# Designing a nanobody against a carboxymuconolactone decarboxylase-like protein

Target sequence: MYYPKIYQKFIKRYPDLFESFKALGHQCRNAGPIPEKYQNLIKLGIAIGGDSRGAVMSGTRKALQSGASPEEIFHTVLLSLTTTGFPNMMGAMALVDEVIRSTSIDGREKDR

Starting nanobody (VHH): EVQLLESGGGEVQPGGSLRLSCAASGFTFSKYVMSWYRQAPGKQREWVSTINIDGGTYYAESVKGRFTISRDNAKNTLYLQMSSLRAEDTAVYYCAKDNSDGFPLFSWLYSWGQGTLVTVKP

Co-folded model of the target and the binder:
Amino acid sequence: MYYPKIYQKFIKRYPDLFESFKALGHQCRNAGPIPEKYQNLIKLGIAIGGDSRGAVMSGTRKALQSGASPEEIFHTVLLSLTTTGFPNMMGAMALVDEVIRSTSIDGREKDR
Amino acid sequence: EVQLLESGGGEVQPGGSLRLSCAASGFTFSKYVMSWYRQAPGKQREWVSTINIDGGTYYAESVKGRFTISRDNAKNTLYLQMSSLRAEDTAVYYCAKDNSDGFPLFSWLYSWGQGTLVTVKP
């Protein structure tokens, strides 16, 4: 799994904070009955609402890895239309499509 | 014209293995995301596995660890290696081409093969 360089620097600089953040996230995931696939689709929807490129891409990978179909992931993007607006939804659609189509690193530093 | 021809289906005992193939023509195979879907009698078609243009693979939970999707871009062929087969894997298996030049929202945007039948008998 690829992580942006700033994320890698954060982990190295603040390892205890990062471990605490991960532990909290684990507790949140385990606090209720929602299966992992649907947890990941919900968190993808939240990432779309937060308009974060990295979070949308990471959320898409996690959803695929936990067994969500491409159709379920695209449907999650469509559900954001009436909450986040058309431009945000289309941006998320492009990011999700990019992740499903290729496992390459963020294309800004690669030609194509 | 896009053509997708599945083969390799057949009857197998529980715990057995089969390898499905999908011969593709009419498009630049290496540029497209390819998938396997299946449809059991009386059920909706369901997603099985996807392989992207860089060889990244994804699986439905029900088949993860038992099925392996692969592609051979030199032969324009998609594969599904199935092992540890169960009665619930009985279905017609379809090869699907993602229509990457449009929005691949739902299966009606895909190009589909004719299907190959897999029967797992007790």

The target is a bacterial protein containing a carboxymuconolactone decarboxylase-like domain. Every complex here is modeled, so structures and binding outcomes alike are predictions rather than measurements. Numbering runs sequentially along each chain and follows no antibody scheme.

## The binding site

The site is mostly helical, with adjoining loops. On one side, the binder's framework Trp47 lies against target Ala68, Ser69 and Pro70, while its Tyr37 hydrogen-bonds to target Glu71. CDR3 covers the hydrophobic target residues Phe74 and Leu78. On the other side, target Arg101 forms a salt bridge with binder Asp98, and CDR2 follows the target chain from Arg101 to Ser104.

A script chooses the mutations, and each design is built from the best design so far and compared with it.

## CDR2 and CDR3 across the site

Our model estimates that G56A diminishes binding. Binder Gly56, in CDR2, only grazes target Thr103, and the alanine design has no reliable pose. Alanine adds a methyl group and restricts the backbone, but so faint a contact does not explain the loss.

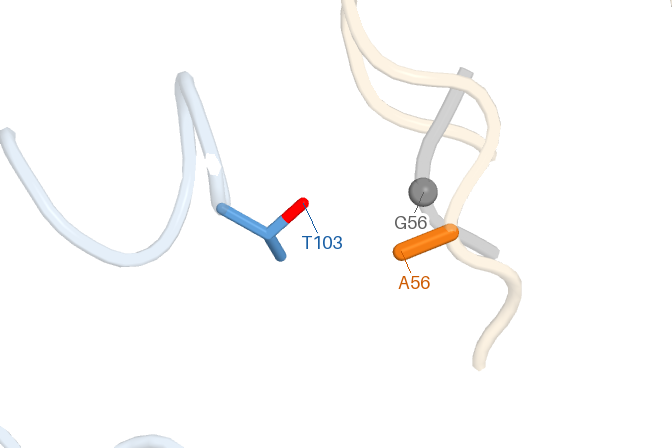
G56A beside target Thr103, with the old side chain in gray, the new one in orange and target residues in blue. The close-ups each come from a single predicted structure, whose polar contacts are dashed; the discussion ignores those that don't recur across predictions.

Consider D54K: predicted affinity is lowered. Binder Asp54 hydrogen-bonds to target Ser102 and to the backbone of Thr103 and Ser104. Lysine cannot accept hydrogen bonds as a carboxylate does, which may matter in this background, although the model cannot place the mutant with confidence.

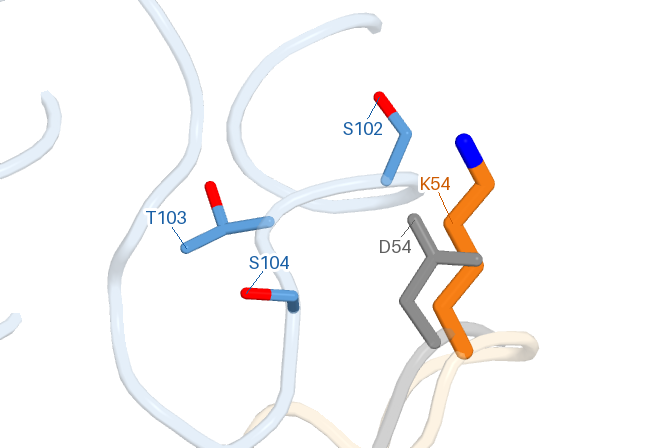
D54K with target Ser102, Thr103 and Ser104.

I53V+Y58V probably makes a far worse binder, by the model's reckoning. Binder Ile53 rests on target Ser102 and makes a backbone-to-backbone hydrogen bond with Arg101, while binder Tyr58 leans on target Leu64. Shortening both side chains may remove useful packing, but no dependable complex emerges, and this design cannot separate the two effects.

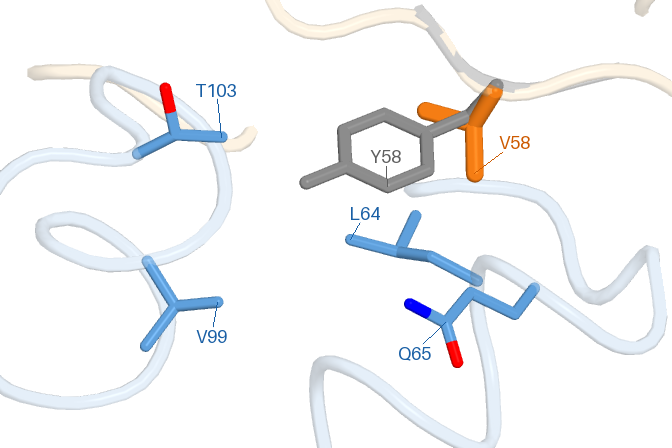
Y58V laid onto the earlier design's pose, near target Leu64, Gln65, Val99 and Thr103.

For D54K+L105W, predicted binding is higher. In CDR3, Leu105 touches target Phe74, whereas Trp105 also reaches Pro70, Ile100 and Arg101 and hydrogen-bonds to Asp97. Binder Lys54 gives up the aspartate's hydrogen bonds and lies against target Ser102 and Ser104. Nearby, binder Asn52 trades its contact with Ser102 for a hydrogen bond to the Thr103 backbone.

Since D54K alone is unfavorable on the same parent, the gain points to tryptophan, whose broad ring and polar NH plausibly suit a hydrophobic patch edged by an acid. Both mutations are carried forward.

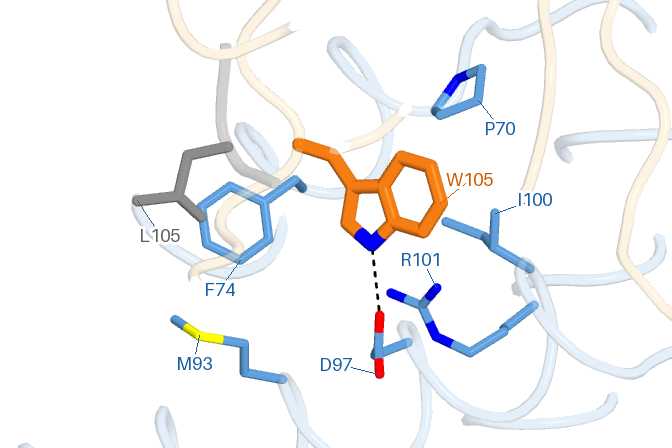
L105W among target Pro70, Phe74, Met93, Asp97, Ile100 and Arg101.

## The CDR2 contact surface

Against the best design so far, T50L is predicted to be better. Binder Thr50 scarcely reaches target Pro70, while leucine settles against it, and a longer nonpolar side chain is a likely match for the proline ring. At target Glu71, binder Tyr37 recovers the hydrogen bond and packing it has in the starting design, while binder Ser107 loses a hydrogen bond. Binder Asn52 touches target Ser102 again. Leu50 is kept.

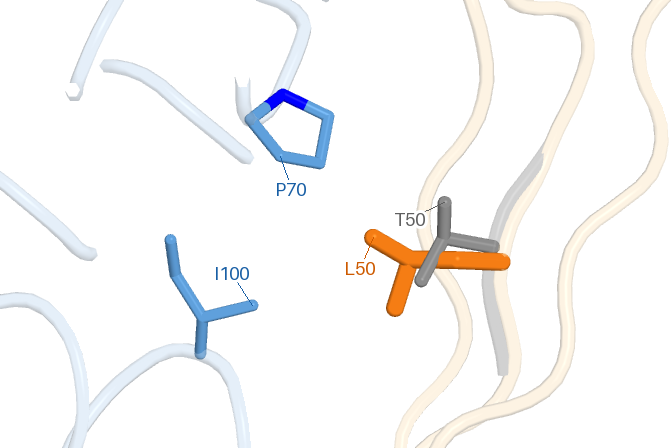
T50L beside target Pro70 and Ile100.

The model estimates that N52S weakens binding. Binder Asn52 hydrogen-bonds to the backbone of target Ile100 and Thr103 and touches Arg101 and Ser102. Serine retains the Thr103 bond and the Arg101 contact but seems too short to bridge to Ile100. Binder Val33 and Leu50 pick up contacts with Ile100, apparently without making up the difference.

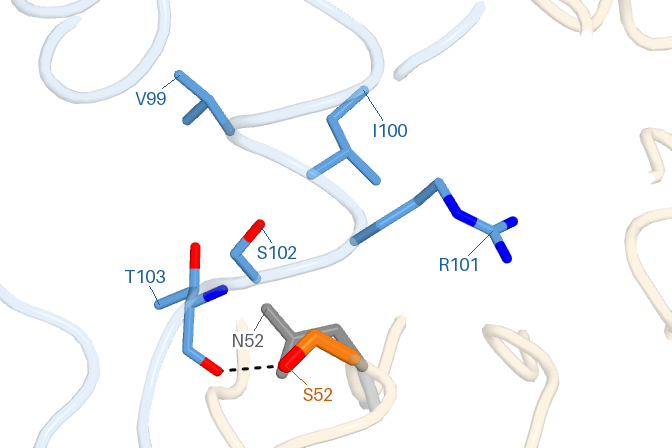
N52S with the target stretch from Val99 to Thr103.

Consider Y58R. Relative to the best design so far, predicted affinity is greatly lowered. Binder Tyr58 lies across target Leu64 and Gln65, and the arginine design finds no trustworthy pose. A flexible, charged side chain is probably a poor substitute for an aromatic face here.

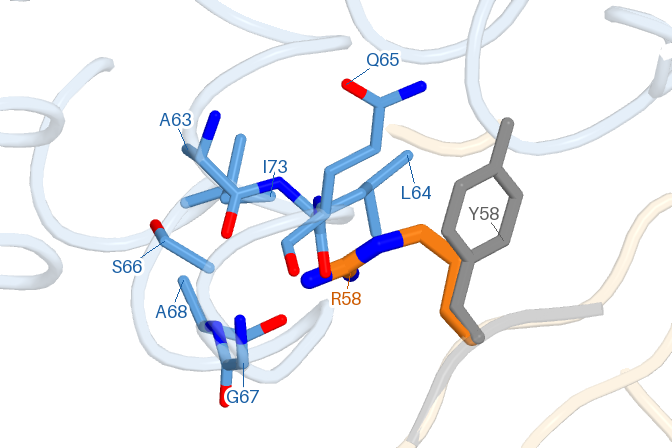
Y58R laid onto the earlier design's pose, near target Ala63 to Ala68 and Ile73.

K54R is predicted to be a roughly neutral change. Binder Lys54 contacts target Ser102 and Ser104, and arginine keeps the Ser102 contact. These long, positive side chains appear interchangeable beside the serines, and lysine stays.

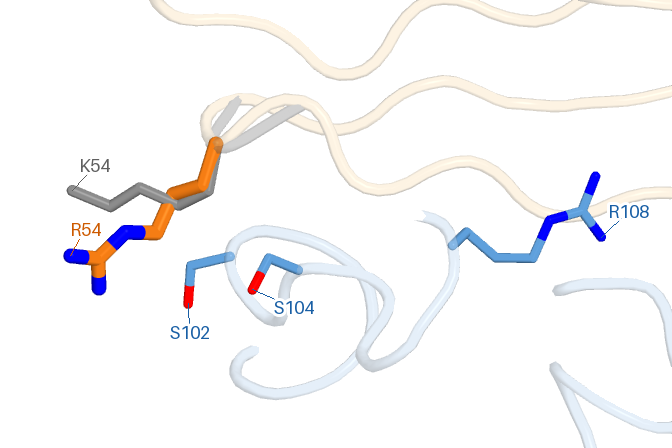
K54R with target Ser102, Ser104 and Arg108.

For L50G, computed binding is much lower. Glycine removes the binder side chain that meets target Pro70, and the docking becomes uncertain. Together with the gain from threonine to leucine, this suggests that position 50 needs enough nonpolar bulk to reach the proline.

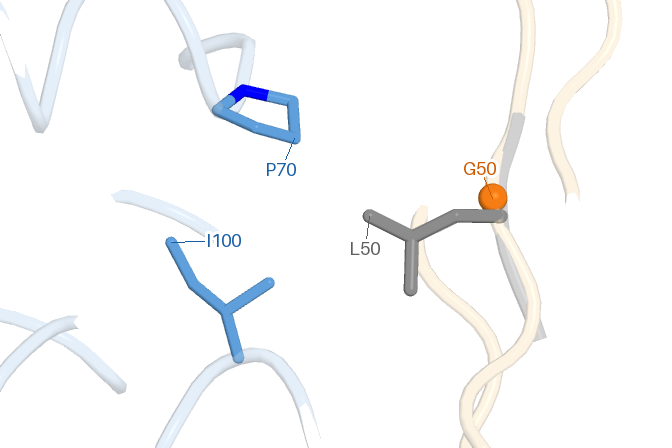
L50G beside target Pro70 and Ile100.

## The loops around target Arg101

Compared with the best design so far, N52Y+Y110N is predicted to be far worse. It replaces both binder Asn52, with its bonds to the target backbone, and CDR3 Tyr110, which hydrogen-bonds to target Glu71. The model offers no reliable arrangement for the new residues, and either mutation could be responsible.

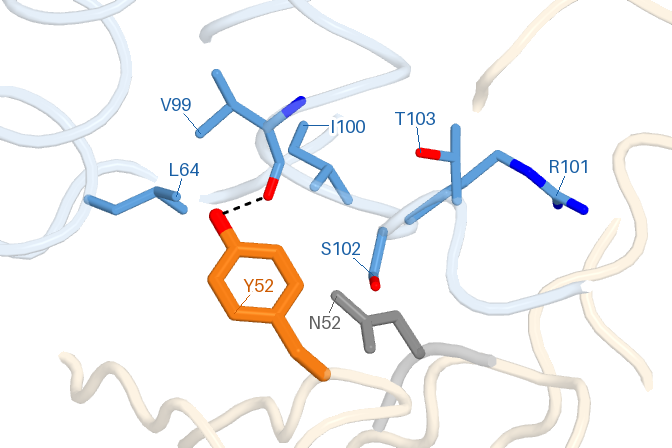
N52Y with target Leu64 and Val99 to Thr103.

Our model estimates that V33L+I53L reduces binding. In CDR1, Leu33 keeps valine's contact with target Arg101 and adds Ile100. In CDR2, Leu53 keeps the backbone bond to Arg101 but loses touch with target Ser102. Neither mutation is isolated, though the pair shows that a new hydrophobic contact does not guarantee a gain.

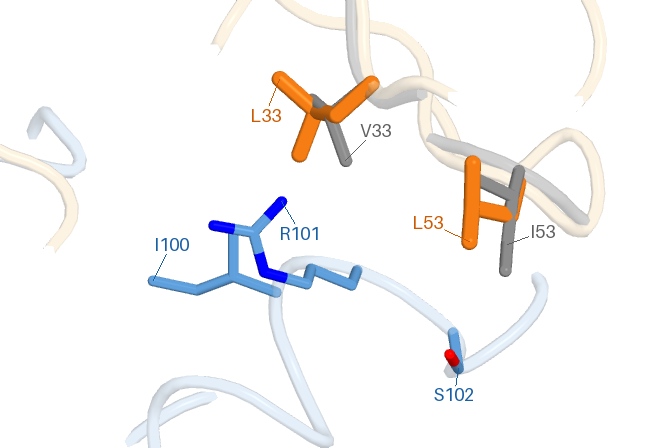
V33L+I53L with target Ile100, Arg101 and Ser102.

Consider K54W, for which expected affinity is lowered. Binder Trp54 touches target Ser102 and Lys110, where lysine touches Ser102 and Ser104. Binder Asn52 and Ile53 both come away from Ser102, and binder Ser107 from target Glu71. The bulky ring may be making room for itself at its neighbors' expense.

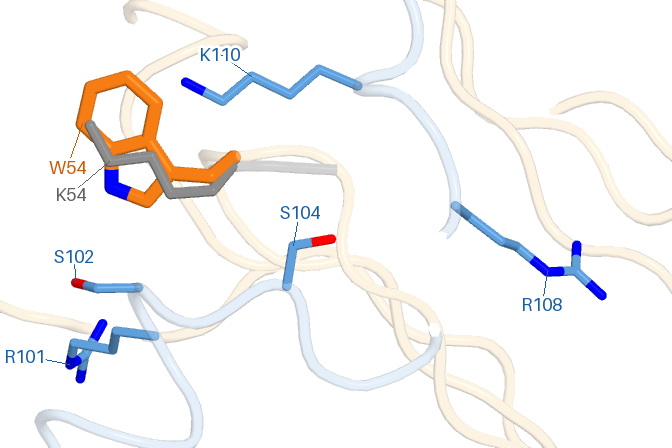
K54W with target Arg101, Ser102, Ser104, Arg108 and Lys110.

N52H probably gives a far worse binder, according to the model. Histidine can donate and accept hydrogen bonds, yet this design has no convincing pose. Its larger, rigid ring may be unable to reproduce the fit of the binder's asparagine against the backbone of target Ile100 and Thr103.

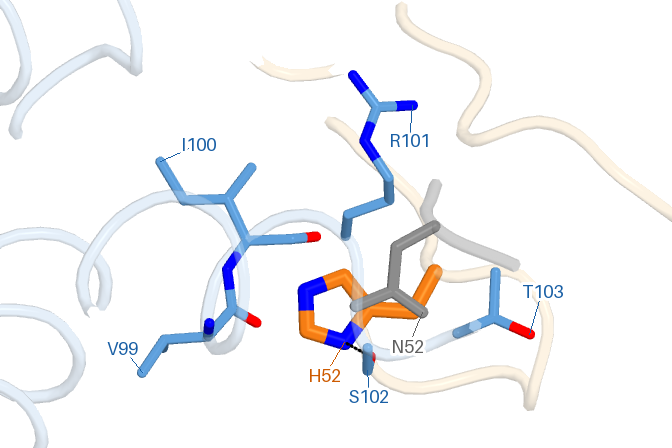
N52H with target Val99 to Thr103.

For N52I+F103L, predicted binding is much lower. Isoleucine cannot make the side-chain hydrogen bonds of binder Asn52, and leucine removes the CDR3 ring that meets target Phe74 and Met90. The resulting complex is too uncertain to read. The loss agrees with the other mutations at position 52, but F103L may contribute.

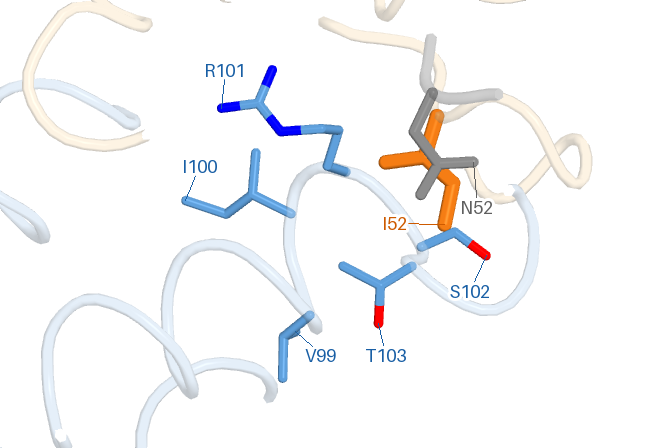
N52I with target Val99 to Thr103.

Set against the best design so far, D98E+S107R is computed to be about equivalent. Binder Glu98 preserves the salt bridge to target Arg101. Binder Ser107 touches target Glu71, whereas Arg107 forms a salt bridge with target Asp97 and comes close to the positive Arg101. Binder Trp108 also gains contact with target Phe74. Attraction and repulsion may offset one another, and neither mutation is kept.

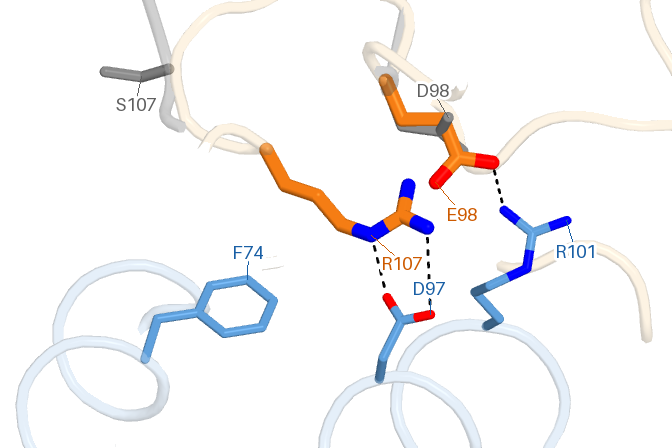
D98E+S107R with target Phe74, Asp97 and Arg101, the old binder laid onto the new pose.

## Packing along CDR1 and CDR2

The model estimates that L50P+G56V sharply diminishes binding. Binder Leu50 rests on target Pro70, while binder Gly56 just brushes target Thr103 and Ile105. Proline could cost that packing and distort the binder's strand, and valine could crowd its turn. With no dependable pose, these explanations cannot be told apart.

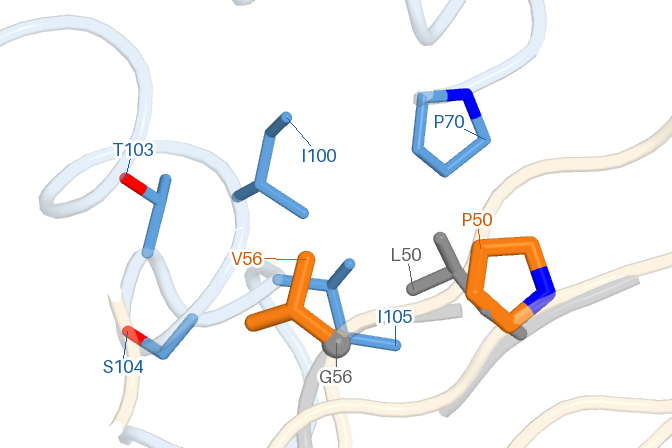
L50P+G56V laid onto the earlier design's pose, with target Pro70, Ile100 and Thr103 to Ile105.

Consider V33F: predicted affinity is greatly lowered. Binder Val33 touches target Arg101, and phenylalanine touches both Arg101 and Ile100, so the contacts alone do not explain the drop. The Leu33 design also reaches Ile100 and fares worse, which is consistent with limited room at this position.

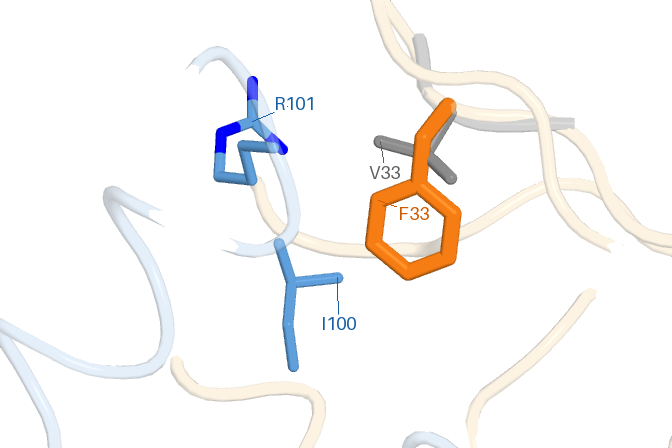
V33F beside target Ile100 and Arg101.

I53V is probably a neutral change in modeled binding. Like isoleucine, binder Val53 bonds through its backbone to target Arg101 and touches Ser102, and it also lies against Arg101. This tolerance suggests that Y58V drives the loss in I53V+Y58V, although that design has a different parent. Ile53 stays.

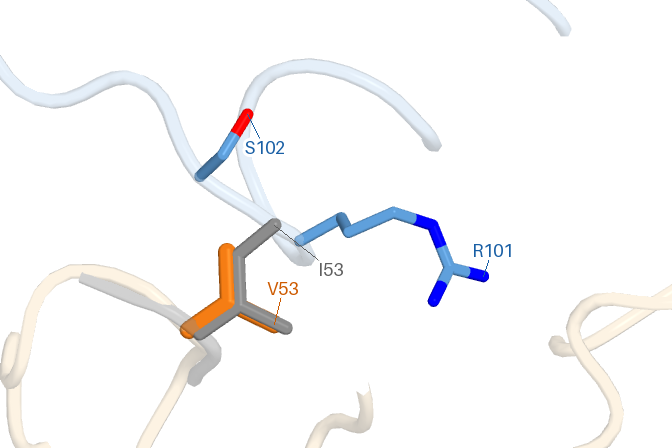
I53V with target Arg101 and Ser102.

For G56A+Y58F, predicted binding is higher. Binder Phe58 keeps tyrosine's contacts with target Leu64 and Gln65 and adds Thr103, so the hydroxyl appears dispensable. Binder Ala56, like glycine, only skims target Thr103 and Ile105, and now Ser104 as well. Binder Trp105 gains packing against target Asp97, while binder Asn52 loses its contact with target Ser102.

G56A alone is unfavorable in the starting design, so Phe58 may supply the gain, or alanine may suit the altered background. Neither is tested alone on this parent, and both are kept.

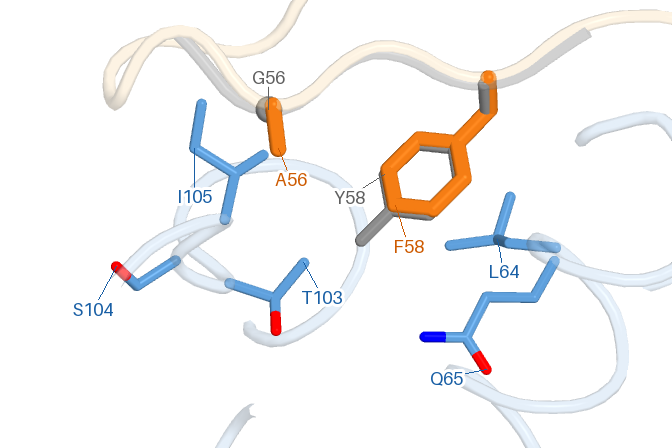
G56A+Y58F with target Leu64, Gln65, Thr103, Ser104 and Ile105.

## The whole interface

The best design overall carries T50L+D54K+G56A+Y58F+L105W. It is predicted to bind far better than the starting nanobody, and its interface is modeled with confidence.

Final sequence: EVQLLESGGGEVQPGGSLRLSCAASGFTFSKYVMSWYRQAPGKQREWVSLINIKGATFYAESVKGRFTISRDNAKNTLYLQMSSLRAEDTAVYYCAKDNSDGFPWFSWLYSWGQGTLVTVKP

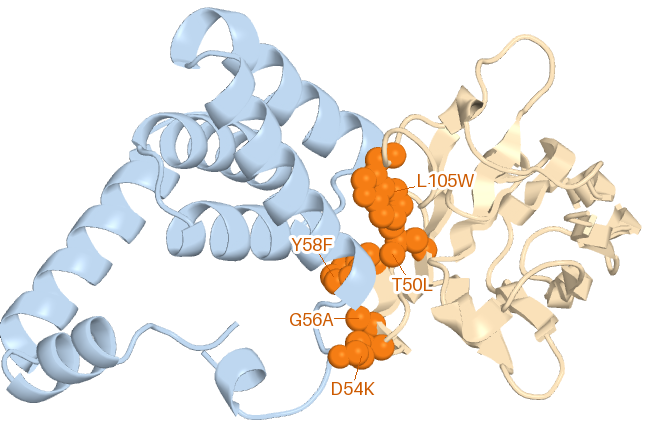
The final complex, with the target in pale blue, the binder in pale orange and side chains that differ from the start as orange spheres.

The predictions favor a binder that covers the target's nonpolar patches with well-fitted side chains. That means tryptophan at 105 against target Pro70, Phe74 and Ile100, with a hydrogen bond to Asp97; leucine at 50 against Pro70; and an aromatic ring at 58 over Leu64 and Gln65. Binder Tyr37, Trp47, Pro104 and Phe106 supply further contacts, although no design varies them.

Among polar contacts, the predictions favor asparagine at 52 to bond with the target backbone, and every design that replaces it fares worse. Either aspartate or glutamate at 98 pairs with target Arg101, which also meets a compact valine at 33 and the backbone of isoleucine or valine at 53. Lysine and arginine serve about equally at 54, though neither is shown to improve on aspartate, and alanine at 56 depends on context.

The predictions argue against large rings at 33, 52 or 54, against stripping the side chain from 50, and against giving up the ring at 58. They favor added bulk only where the target seems to have room for it and the backbone hydrogen bonds around Arg101 stay intact.